The starting design was an antibody Fv directed at ClpS, the ATP-dependent Clp protease adapter protein of Leptothrix cholodnii.

ClpS sequence: MSDQKPNTPNVPAPPDDGQGAVIAEKQLQRVEPPRVYQVVMLNDDFTPMEFVVMVLQQFFRHDLEAATQIMLKIHHEGRAVCGVYTQDVAATKVEMVQAAARRAGHPLQCTMEVA

Starting design: VH: QVQLVQSGAEVKKPGASVKVSCKASGYTFLDGDIHWVRQAPGQGLEWMGRIQIKEGLIKYAPRLQDRVTMTRDTSTSTVYMELSSLRSEDTAVYYCARMRKRGGIYWGQGTTVTVSS VL: DVVMTQSPLSLPVTLGQPASISCKSSQSELPLLLLVALNWFQQRPGQSPRRLIYEASKRDSGVPDRFSGSGSGTDFTLKISRVEAEDVGVYYCMQGLSDVYTFGQGTRLEIK

Modelled complex:
């Protein structure tokens, strides 16, 4: 059990001459992750909470318990994050949610912002 | 200071239509829904539907959806409820109300509609 | 549609005594949301309805503190700690959770 894990990869490491290692390390640290956006649902005095729970389950894939807690947060705090996505996916979620709400007769507002 | 003032009482024959007005004042008209609720003599309250003013979004009670029409005129801060194909059981007091989940709820004074042959 | 069932439908009460009105909901799937969507209304004789309680337990503006609301799950209660003559009227619970708002049948409170 004590010798079960070779942590050294089979691929040889680059030669270490001090300057090369420093340059390689700096190059790795320059990589930045892509930006993500959070989709935010806003409270209003009119949209039924039952509809909001359905939206959270169907468009954001939350189970009933999570959707209920998000709806309560919207109600008590005025807004809540529904999910975090790349920019194009977040924009699509916002558009689909607002279109579905208007089709159902509800003024639900949904936005996106950098996470 | 919020007020909802409704049009006067109406007497109608079966098969006719009635259109009740509700003029709002004392708040920003675009920021609220107006609901319609009716009450037959000696009976409870029945929700008929609502109109969201800003975008004109409407929801009707399913029982009434084939006979009721709700409209708004933002230039006069007035909503209208029209009920067609009247029957004797439509005899009621008709209320408009500004209803919100939180915050004040305000009712019109009611409009008596009597349907009799 | 969500059915709201009140009891009793008629409630004679002696002045100065407490009163209690029950409201049960047919909506059992979203009890935490029903709690925040439950309202109580009062309708005095010849008047428009007036909201007393929102979110099951919060008094609306100008409502005396002798009125209180409570509940959990599908069961809700309106209480009046000391009934006064001005409390005569009909009391309705109402749910605003779903697309179609529904009221209870009403409870007529009378002074005996």
């Amino acid at each position: 059990m004590s010798d079960q894990k070779p942590n050294t990869p089979n691929v040889p490491a680059p030669p270490d001459d001090g300057q090369g290692a420093v340059i390689a390390e700096k190059q790795l640290q320059r990589v930045e992750p892509p930006r993500v956006y959070q989709v935010v649902m806003l409270n209003d005095d009119f949209t039924p909470m039952e509809f909001v729970v359905m939206v959270l389950q169907q468009f954001f894939r939350h189970d009933l318990e999570a959707a209920t807690q998000i709806m309560l947060k919207i109600h008590h705090e005025g807004r809540a994050v529904c999910g975090v996505y790349t920019q194009d996916v977040a924009a699509t979620k916002v558009e689909m949610v607002q279109a579905a709400a208007r089709r159902a007769g509800h003024p639900l507002q949904c936005t996106m912002e950098v996470a | 200071q919020v007020q909802l003032v409704q049009s006067g009482a109406e007497v109608k024959k079966p098969g006719a239509s009635v259109k009740v007005s509700c003029k709002a004042s004392g708040y920003t008209f675009l920021d609220g829904d107006i609901h319609w609720v009716r009450q037959a003599p000696g009976q409870g309250l029945e929700w008929m539907g609502r109109i969201q003013i800003k975008e004109g979004l409407i929801k009707y009670a399913p029982r009434l959806q084939d006979r009721v029409t709700m409209t708004r005129d933002t230039s006069t801060s007035t909503v209208y409820m029209e009920l067609s194909s009247l029957r004797s059981e439509d005899t009621a007091v008709y209320y408009c109300a500004r209803m919100r989940k939180r915050g004040g709820i305000y009712w019109g004074q009611g409009t008596t509609v009597t349907v009799s042959s | 549609d969500v059915v709201m069932t009140q009891s009793p439908l008629s409630l004679p009460v002696t002045l100065g005594q407490p009163a209690s009105i029950s409201c049960k909901s047919s909506q059992s799937e979203l009890p935490l949301l029903l709690l925040v969507a439950l309202n109580w209304f009062q309708q005095r004789p010849g008047q428009s309805p007036r909201r007393l309680i929102y979110e099951a337990s919060k008094r609306d503006s100008g409502v005396p503190d002798r009125f209180s609301g409570s509940g959990s799950g599908t069961d809700f209660t309106l209480k009046i700690s000391r009934v006064e003559a001005e409390d005569v009227g009909v009391y309705y619970c109402m749910q605003g959770l779903s697309d179609v708002y529904t009221f209870g049948q009403g409870t007529r409170l009378e002074i005996k």

Numbering is sequential along each chain. Binder residues carry VH or VL, and all others belong to ClpS. Every structure and outcome here was computed, and none was confirmed by experiment.

VH sat across two ClpS loops, with CDR-H3 on the stretch from Asp44 to Thr47 and CDR-H2 on Gly105 to Pro107. CDR-L1 laid nonpolar side chains against a helical surface formed by Met49, Thr68, Met71 and Leu72, while CDR-L3 hydrogen-bonded to the backbone of Met49 and Glu50. Both chains touched His75. Each design was made from and compared with the baseline, the best design up to that point.

## Design 1

VH p.Arg102Tyr / VL p.Leu97Lys / VL p.Ser98Lys replaced an arginine bonded to the His75 backbone, a leucine against Met49 and a serine grazing Pro48 and Glu50. The design ranked far lower. Both lysines formed salt bridges with Glu50, but these apparently could not make up for the lost backbone bonds to His75, Met49 and Glu50.

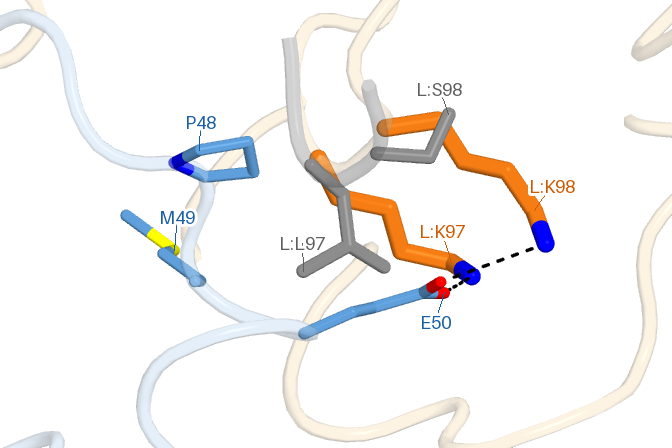
VL p.Leu97Lys / VL p.Ser98Lys, with old side chains in gray, new ones in orange and ClpS Pro48, Met49 and Glu50 in blue. In every panel, a dashed line is a polar contact in that particular model; the text counts only contacts that most of the models share.

## Design 2

VH p.Asp33Tyr / VL p.Glu55Gln / VL p.Leu97Tyr changed residues that touched Phe46, His75 and Met49, respectively. A large predicted loss followed. The complex could not be modelled reliably, so no contacts were available to explain it.

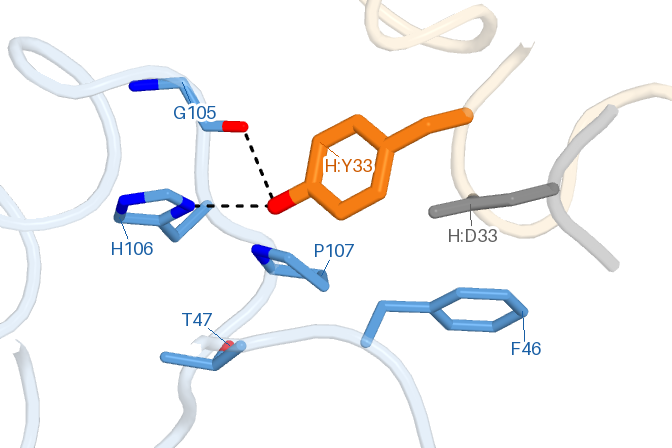
VH p.Asp33Tyr, shown with Phe46, His106 and Pro107.

## Design 3

VH p.Gln52Val / VL p.Leu97Phe replaced a glutamine resting on Pro107 and the leucine on Met49. The pair ranked higher and became the baseline. VH Val52 touched both Phe46 and Pro107, and VL Phe97 kept the backbone bonds to Met49 and Glu50. A small nonpolar side chain plausibly suited the two rings better than an amide, though either mutation could have supplied the gain.

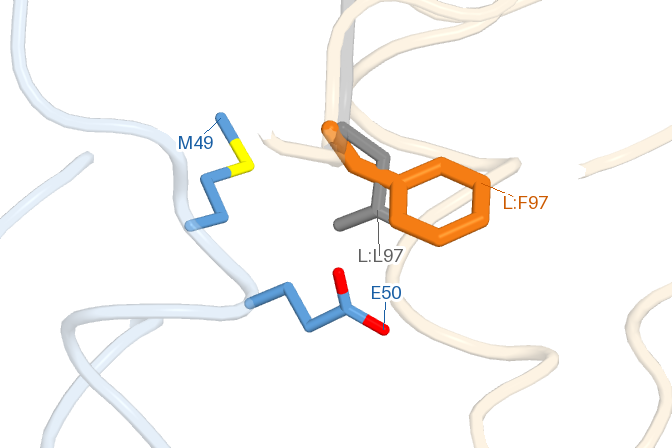
VL p.Leu97Phe beside Met49 and Glu50.

## Design 4

VH p.Val52Thr / VH p.Lys101Arg / VL p.Val100Pro altered the valine on Phe46 and Pro107, a lysine bonded to the Asp44 and Thr47 backbone, and a valine without lasting contact. This was a predicted loss. The arginine kept those bonds and reached Met49 and His75, but the threonine left Pro107, and VH Arg50 lost its bonds to Gly105 and His106. A looser hold on that loop may have been responsible.

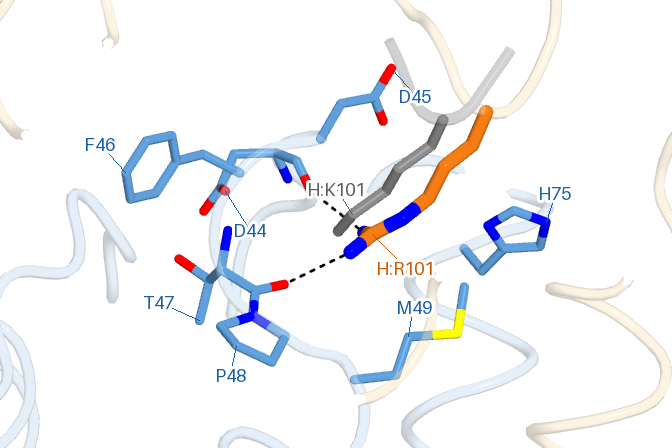
VH p.Lys101Arg among Asp44, Asp45, Thr47, Met49 and His75.

## Design 5

In VH p.Asp31Lys / VH p.Arg102Ser, the old aspartate had only brushed Phe46, whereas the arginine had lain against His75 and hydrogen-bonded to it. The result ranked far below the baseline. The lysine remained peripheral and the serine scarcely reached His75, making removal of the long arginine the likelier cause.

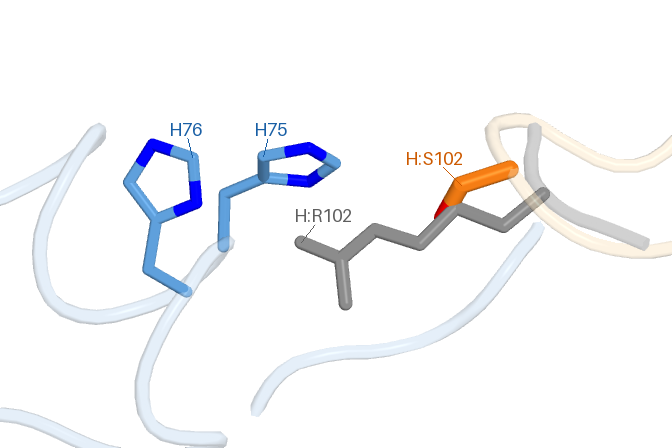
VH p.Arg102Ser near His75 and His76.

## Design 6

VH p.Val52Gln / VH p.Lys101Arg / VL p.Phe97Leu restored the starting residues beside Pro107 and Met49 and exchanged the lysine on Asp45. It ranked slightly lower. The arginine again spread to Met49 and His75, but the leucine lacked the backbone bond to Glu50, and VH Arg50 released Gly105 and His106. These changes may have nearly cancelled.

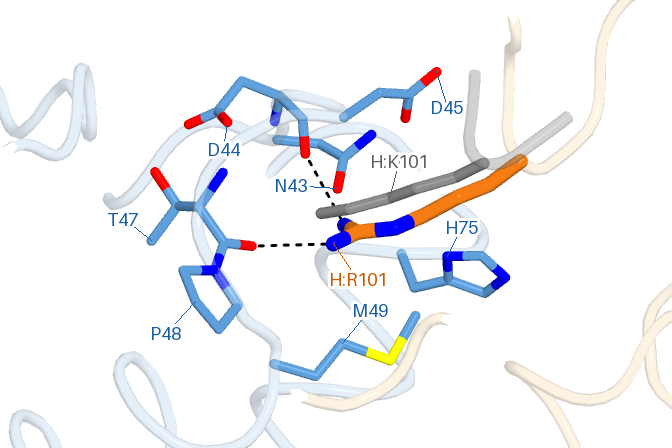
VH p.Lys101Arg with Asp44, Asp45, Thr47, Met49 and His75.

## Design 7

VH p.Glu55Gln / VL p.Val36Leu neutralized the salt-bridge partner of ClpS Arg102 and enlarged a valine touching Met49, Leu72 and His75. The ranking was essentially unchanged, and the baseline stayed. The glutamine only grazed Pro107, while the leucine kept the valine's partners. Either the salt bridge mattered little or the leucine offset its loss.

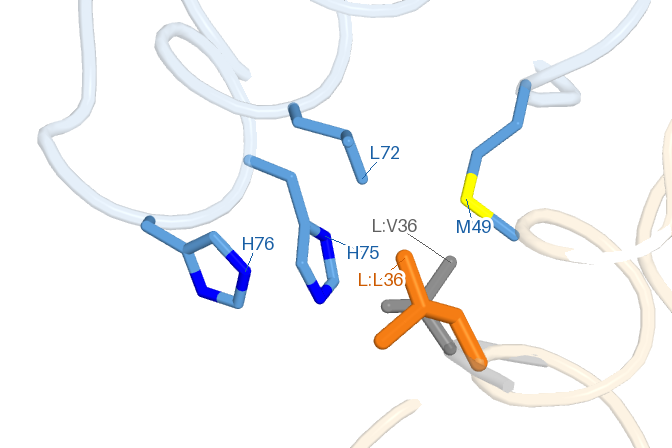
VL p.Val36Leu facing Met49, Leu72 and His75.

## Design 8

VH p.Leu30Thr / VH p.Val52Tyr replaced a leucine with no persistent contact and the valine on Phe46 and Pro107. The combination ranked lower. The threonine stayed off the target and the tyrosine touched the same two rings, so the contacts offered no clear explanation. Tyrosine may have been too bulky to sit there as comfortably.

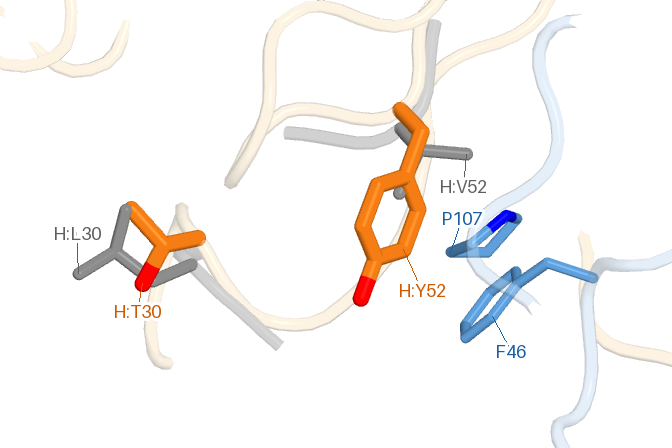
VH p.Leu30Thr / VH p.Val52Tyr, shown with Phe46 and Pro107.

## Design 9

VH p.Glu55Gln / VH p.Lys101Arg / VH p.Gly104Leu changed the glutamate paired with ClpS Arg102, the lysine on Asp45 and a glycine outside the interface. Neither a gain nor a loss was predicted. The arginine preserved the bonds to Asp44 and Thr47, and the leucine found no partner. The salt bridge vanished again, suggesting that it was dispensable.

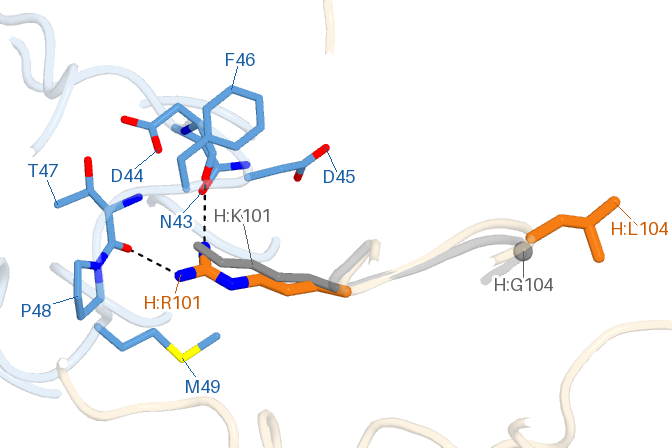
VH p.Lys101Arg / VH p.Gly104Leu with Asp44, Asp45 and Thr47, the old binder overlaid on the new pose.

## Design 10

VH p.Lys101Arg / VH p.Arg102Ser / VL p.Val36Pro altered the lysine on Asp45 and two residues that touched His75. The predicted loss was large. VH Arg101 kept the lysine's bonds, but the serine made none to His75 and the proline lost the valine's contact with Leu72. The serine, shared with design 5, was the leading suspect.

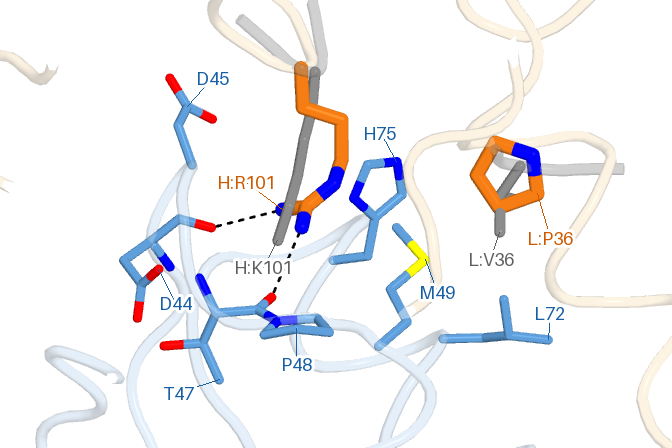
VH p.Lys101Arg / VL p.Val36Pro around Asp45, Met49, Leu72 and His75.

## Design 11

VH p.Arg50Tyr / VH p.Glu55Ile removed an arginine bonded to His106 and to the backbone of Phe46 and Gly105, along with the partner of ClpS Arg102. It ranked far lower, and its position on ClpS was uncertain. Since designs lacking the salt bridge had held level, loss of the arginine's hydrogen bonds seemed the more probable cause.

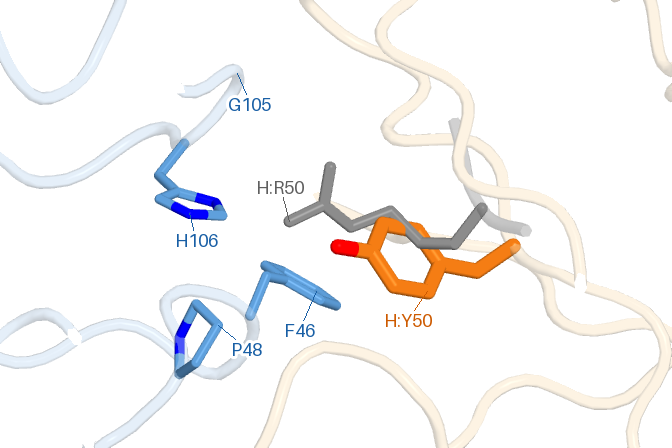
VH p.Arg50Tyr, shown with Phe46, Gly105 and His106.

## Design 12

Of the residues replaced in VH p.Leu30Thr / VL p.Val36Leu / VL p.Gly96Thr, only the valine had steady partners: Met49, Leu72 and His75. The trio brought a predicted gain and became the baseline. VL Leu36 covered Met49 and His75, VL Thr96 brushed Pro48, and VH Thr30 remained clear. Nearby, VL Leu30 gained Val53 and VL Leu33 gained Thr68 and Leu72, so CDR-L1 may have settled better on the helices. No single mutation could be credited.

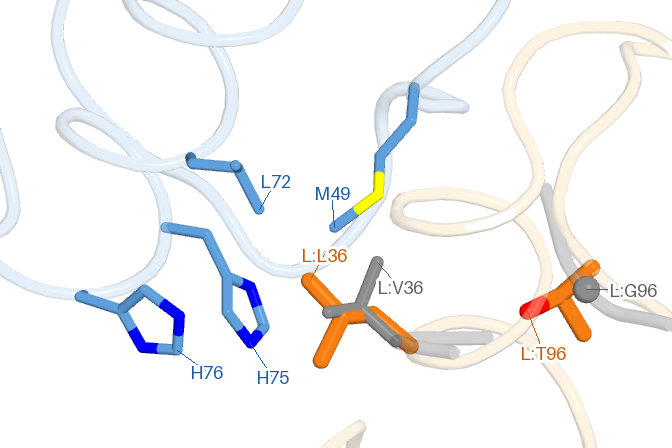
VL p.Val36Leu / VL p.Gly96Thr with Met49, Leu72 and His75.

## Design 13

VH p.Gly56Asp / VH p.Lys101Arg / VL p.Leu32Glu replaced a glycine without a partner, the lysine on Asp45 and a leucine skimming Leu72. The design ranked level with the baseline and was not kept. The arginine bonded to the Asp44 and Thr47 backbone, the glutamate met Thr68, and the aspartate stayed free. Both acids probably sat far enough out to be tolerated.

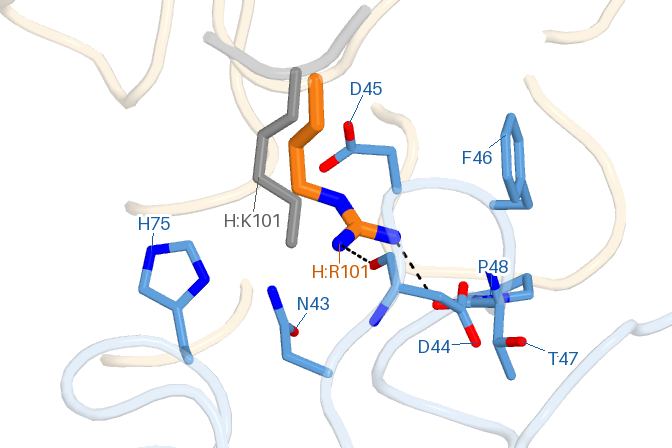
VH p.Lys101Arg next to Asp44, Asp45 and Thr47.

## Design 14

VH p.Arg50Thr / VL p.Leu36His / VL p.Asp99Ile changed two hydrogen-bond partners of His106 and the leucine on Met49 and His75. The ranking fell steeply. The histidine kept the leucine's contacts and the isoleucine met Glu50 and Phe51, but the threonine made no lasting contact. Losing both bonds to His106, along with the arginine's bonds to the target backbone, likely did the damage.

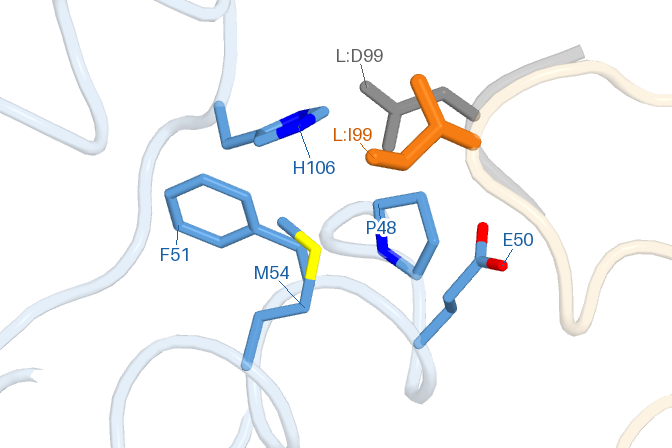
VL p.Asp99Ile amid Glu50, Phe51 and His106.

## Design 15

VH p.Glu55Gln / VH p.Lys59Met / VL p.Leu36His altered the partner of ClpS Arg102, a lysine grazing Ala104 and the leucine on Met49 and His75. The ranking hardly moved. The salt bridge broke, the methionine leaned on His106, and the histidine hydrogen-bonded to His75 as VH Arg102 ceased to. The exchange appeared roughly even.

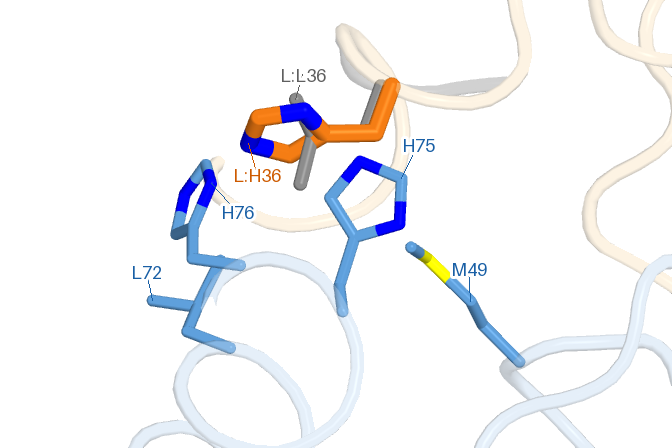
VL p.Leu36His beside Met49, Leu72 and His75.

## Design 16

VH p.Glu55Ile / VL p.Ser98Lys / VL p.Tyr101Val replaced the same glutamate, the serine near Glu50 and a tyrosine lightly touching Phe46. A predicted loss resulted. The isoleucine lay against ClpS Arg102, the lysine paired with Glu50, and the valine had no partner. VH Arg50 lost its bonds to Phe46 and His106, which may have outweighed the new salt bridge.

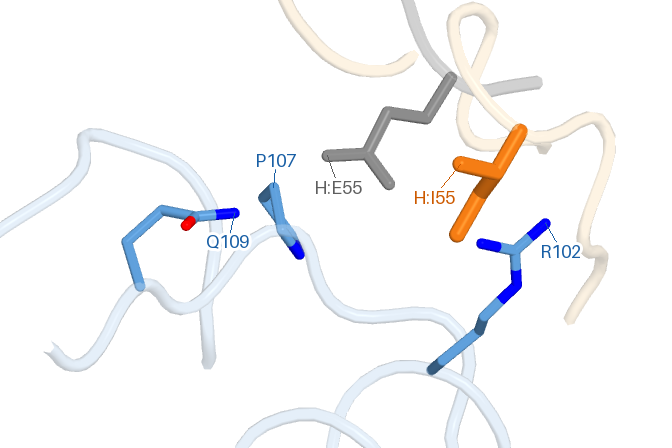
VH p.Glu55Ile near ClpS Arg102, Pro107 and Gln109.

## Design 17

VH p.Gly104Leu / VL p.Leu32Glu / VL p.Tyr101Pro changed a glycine off the interface and residues just reaching Leu72 and Phe46. It ranked slightly higher and became the baseline. Of the new residues, only the glutamate touched ClpS, at Thr68. However, VH Met99 gained Phe46, the VH Lys101 backbone bonded to Asp45, and VH Arg102 moved its hydrogen bond from the backbone of His75 to that of Asp44. The small gain perhaps came from this reseating of CDR-H3.

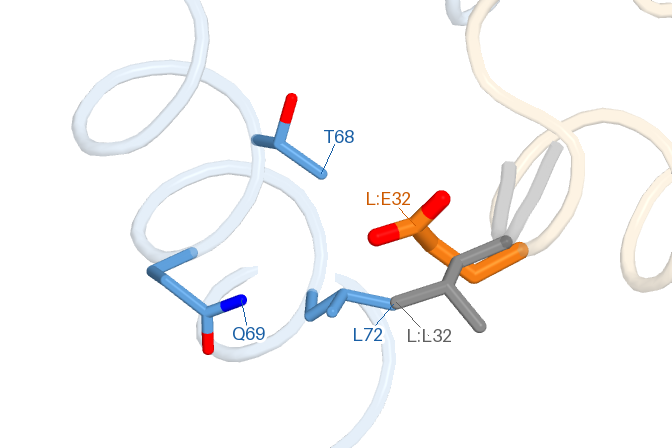
VL p.Leu32Glu alongside Thr68, Gln69 and Leu72.

## Design 18

VH p.Arg50Gln / VH p.Lys59Phe / VH p.Arg100Asn removed three positive residues, the first bonded to Gly105 and His106, the second to Ala104 and the third to Asp45. This design ranked far lower. The pose shifted, with the glutamine and phenylalanine meeting the ClpS N-terminus and the asparagine touching Asp45 without a salt bridge. VH had apparently lost the polar anchors that positioned it.

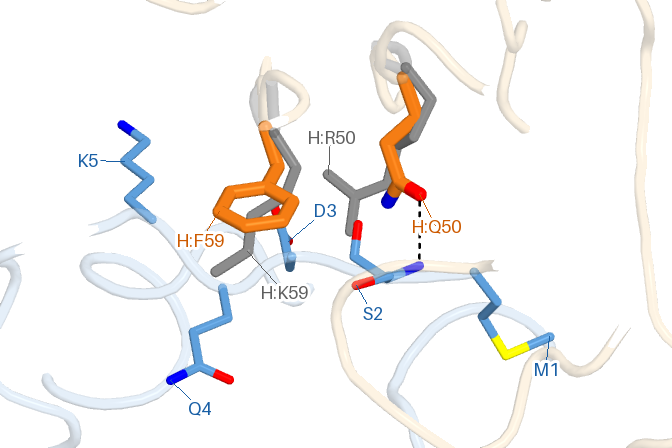
VH p.Arg50Gln / VH p.Lys59Phe with ClpS Met1 to Lys5, the old binder overlaid on the new pose.

## Design 19

VH p.Asp33Met / VH p.Lys101Arg / VL p.Phe97Leu exchanged the residues on Phe46, on Asp45, and on Met49 and Glu50. The outcome was about even, leaving the baseline in place. Each replacement kept its predecessor's contacts, probably in part because the hydrogen bonds came from the binder's backbone.

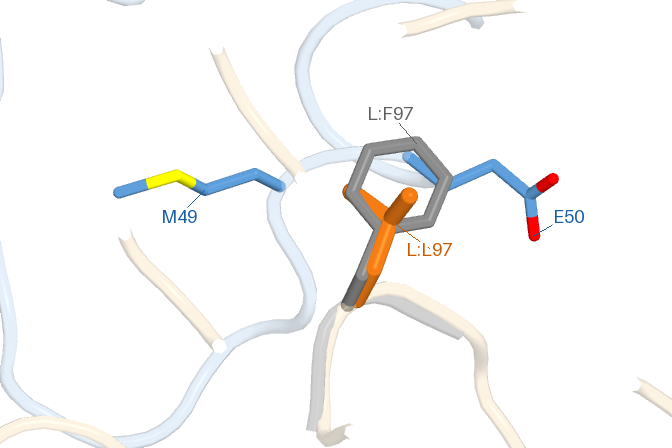
VL p.Phe97Leu against Met49 and Glu50.

## The best design and what the predictions favor

Design 17 was the overall best, ranking far higher than the start with a confidently predicted interface. It carried the mutations of designs 3, 12 and 17.

Final design: VH: QVQLVQSGAEVKKPGASVKVSCKASGYTFTDGDIHWVRQAPGQGLEWMGRIVIKEGLIKYAPRLQDRVTMTRDTSTSTVYMELSSLRSEDTAVYYCARMRKRGLIYWGQGTTVTVSS VL: DVVMTQSPLSLPVTLGQPASISCKSSQSELPELLLLALNWFQQRPGQSPRRLIYEASKRDSGVPDRFSGSGSGTDFTLKISRVEAEDVGVYYCMQTFSDVPTFGQGTRLEIK

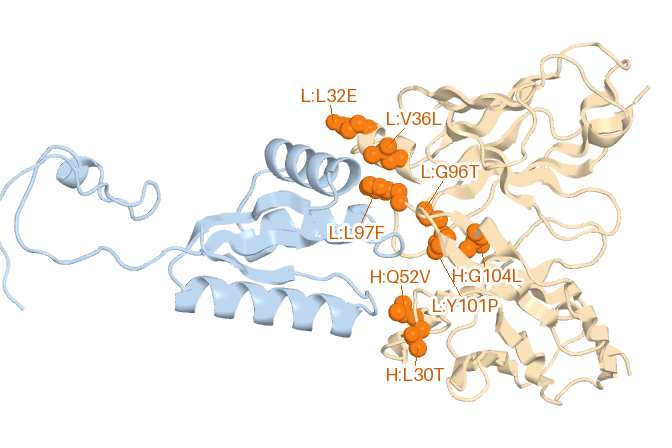
The whole final complex, with ClpS in pale blue, the binder in pale orange and side chains that differ from the start as orange spheres.

The predictions favor polar anchors on the two ClpS loops: VH Arg50 at Gly105 and His106, joined by VL Asp99, and VH Arg102 at Asp44 to Thr47, with VH Arg100 paired to Asp45. On the helices they favor nonpolar side chains, namely leucines at VL 30, 33 and 36 and phenylalanine or leucine at VL 97, whose backbone bonds to Glu50. Beside Pro107, a compact valine is preferred at VH 52. There appears to be room for glutamine at VH 55, arginine at VH 101 and histidine at VL 36.

Because mutations always came in groups, these preferences are inferences. The clearest warning is against replacing VH Arg50 or VH Arg102, as every design that did so ranked far lower. The predictions also disfavor polar or bulky residues at VH 52, and salt bridges to Glu50 gained at the expense of existing hydrogen bonds.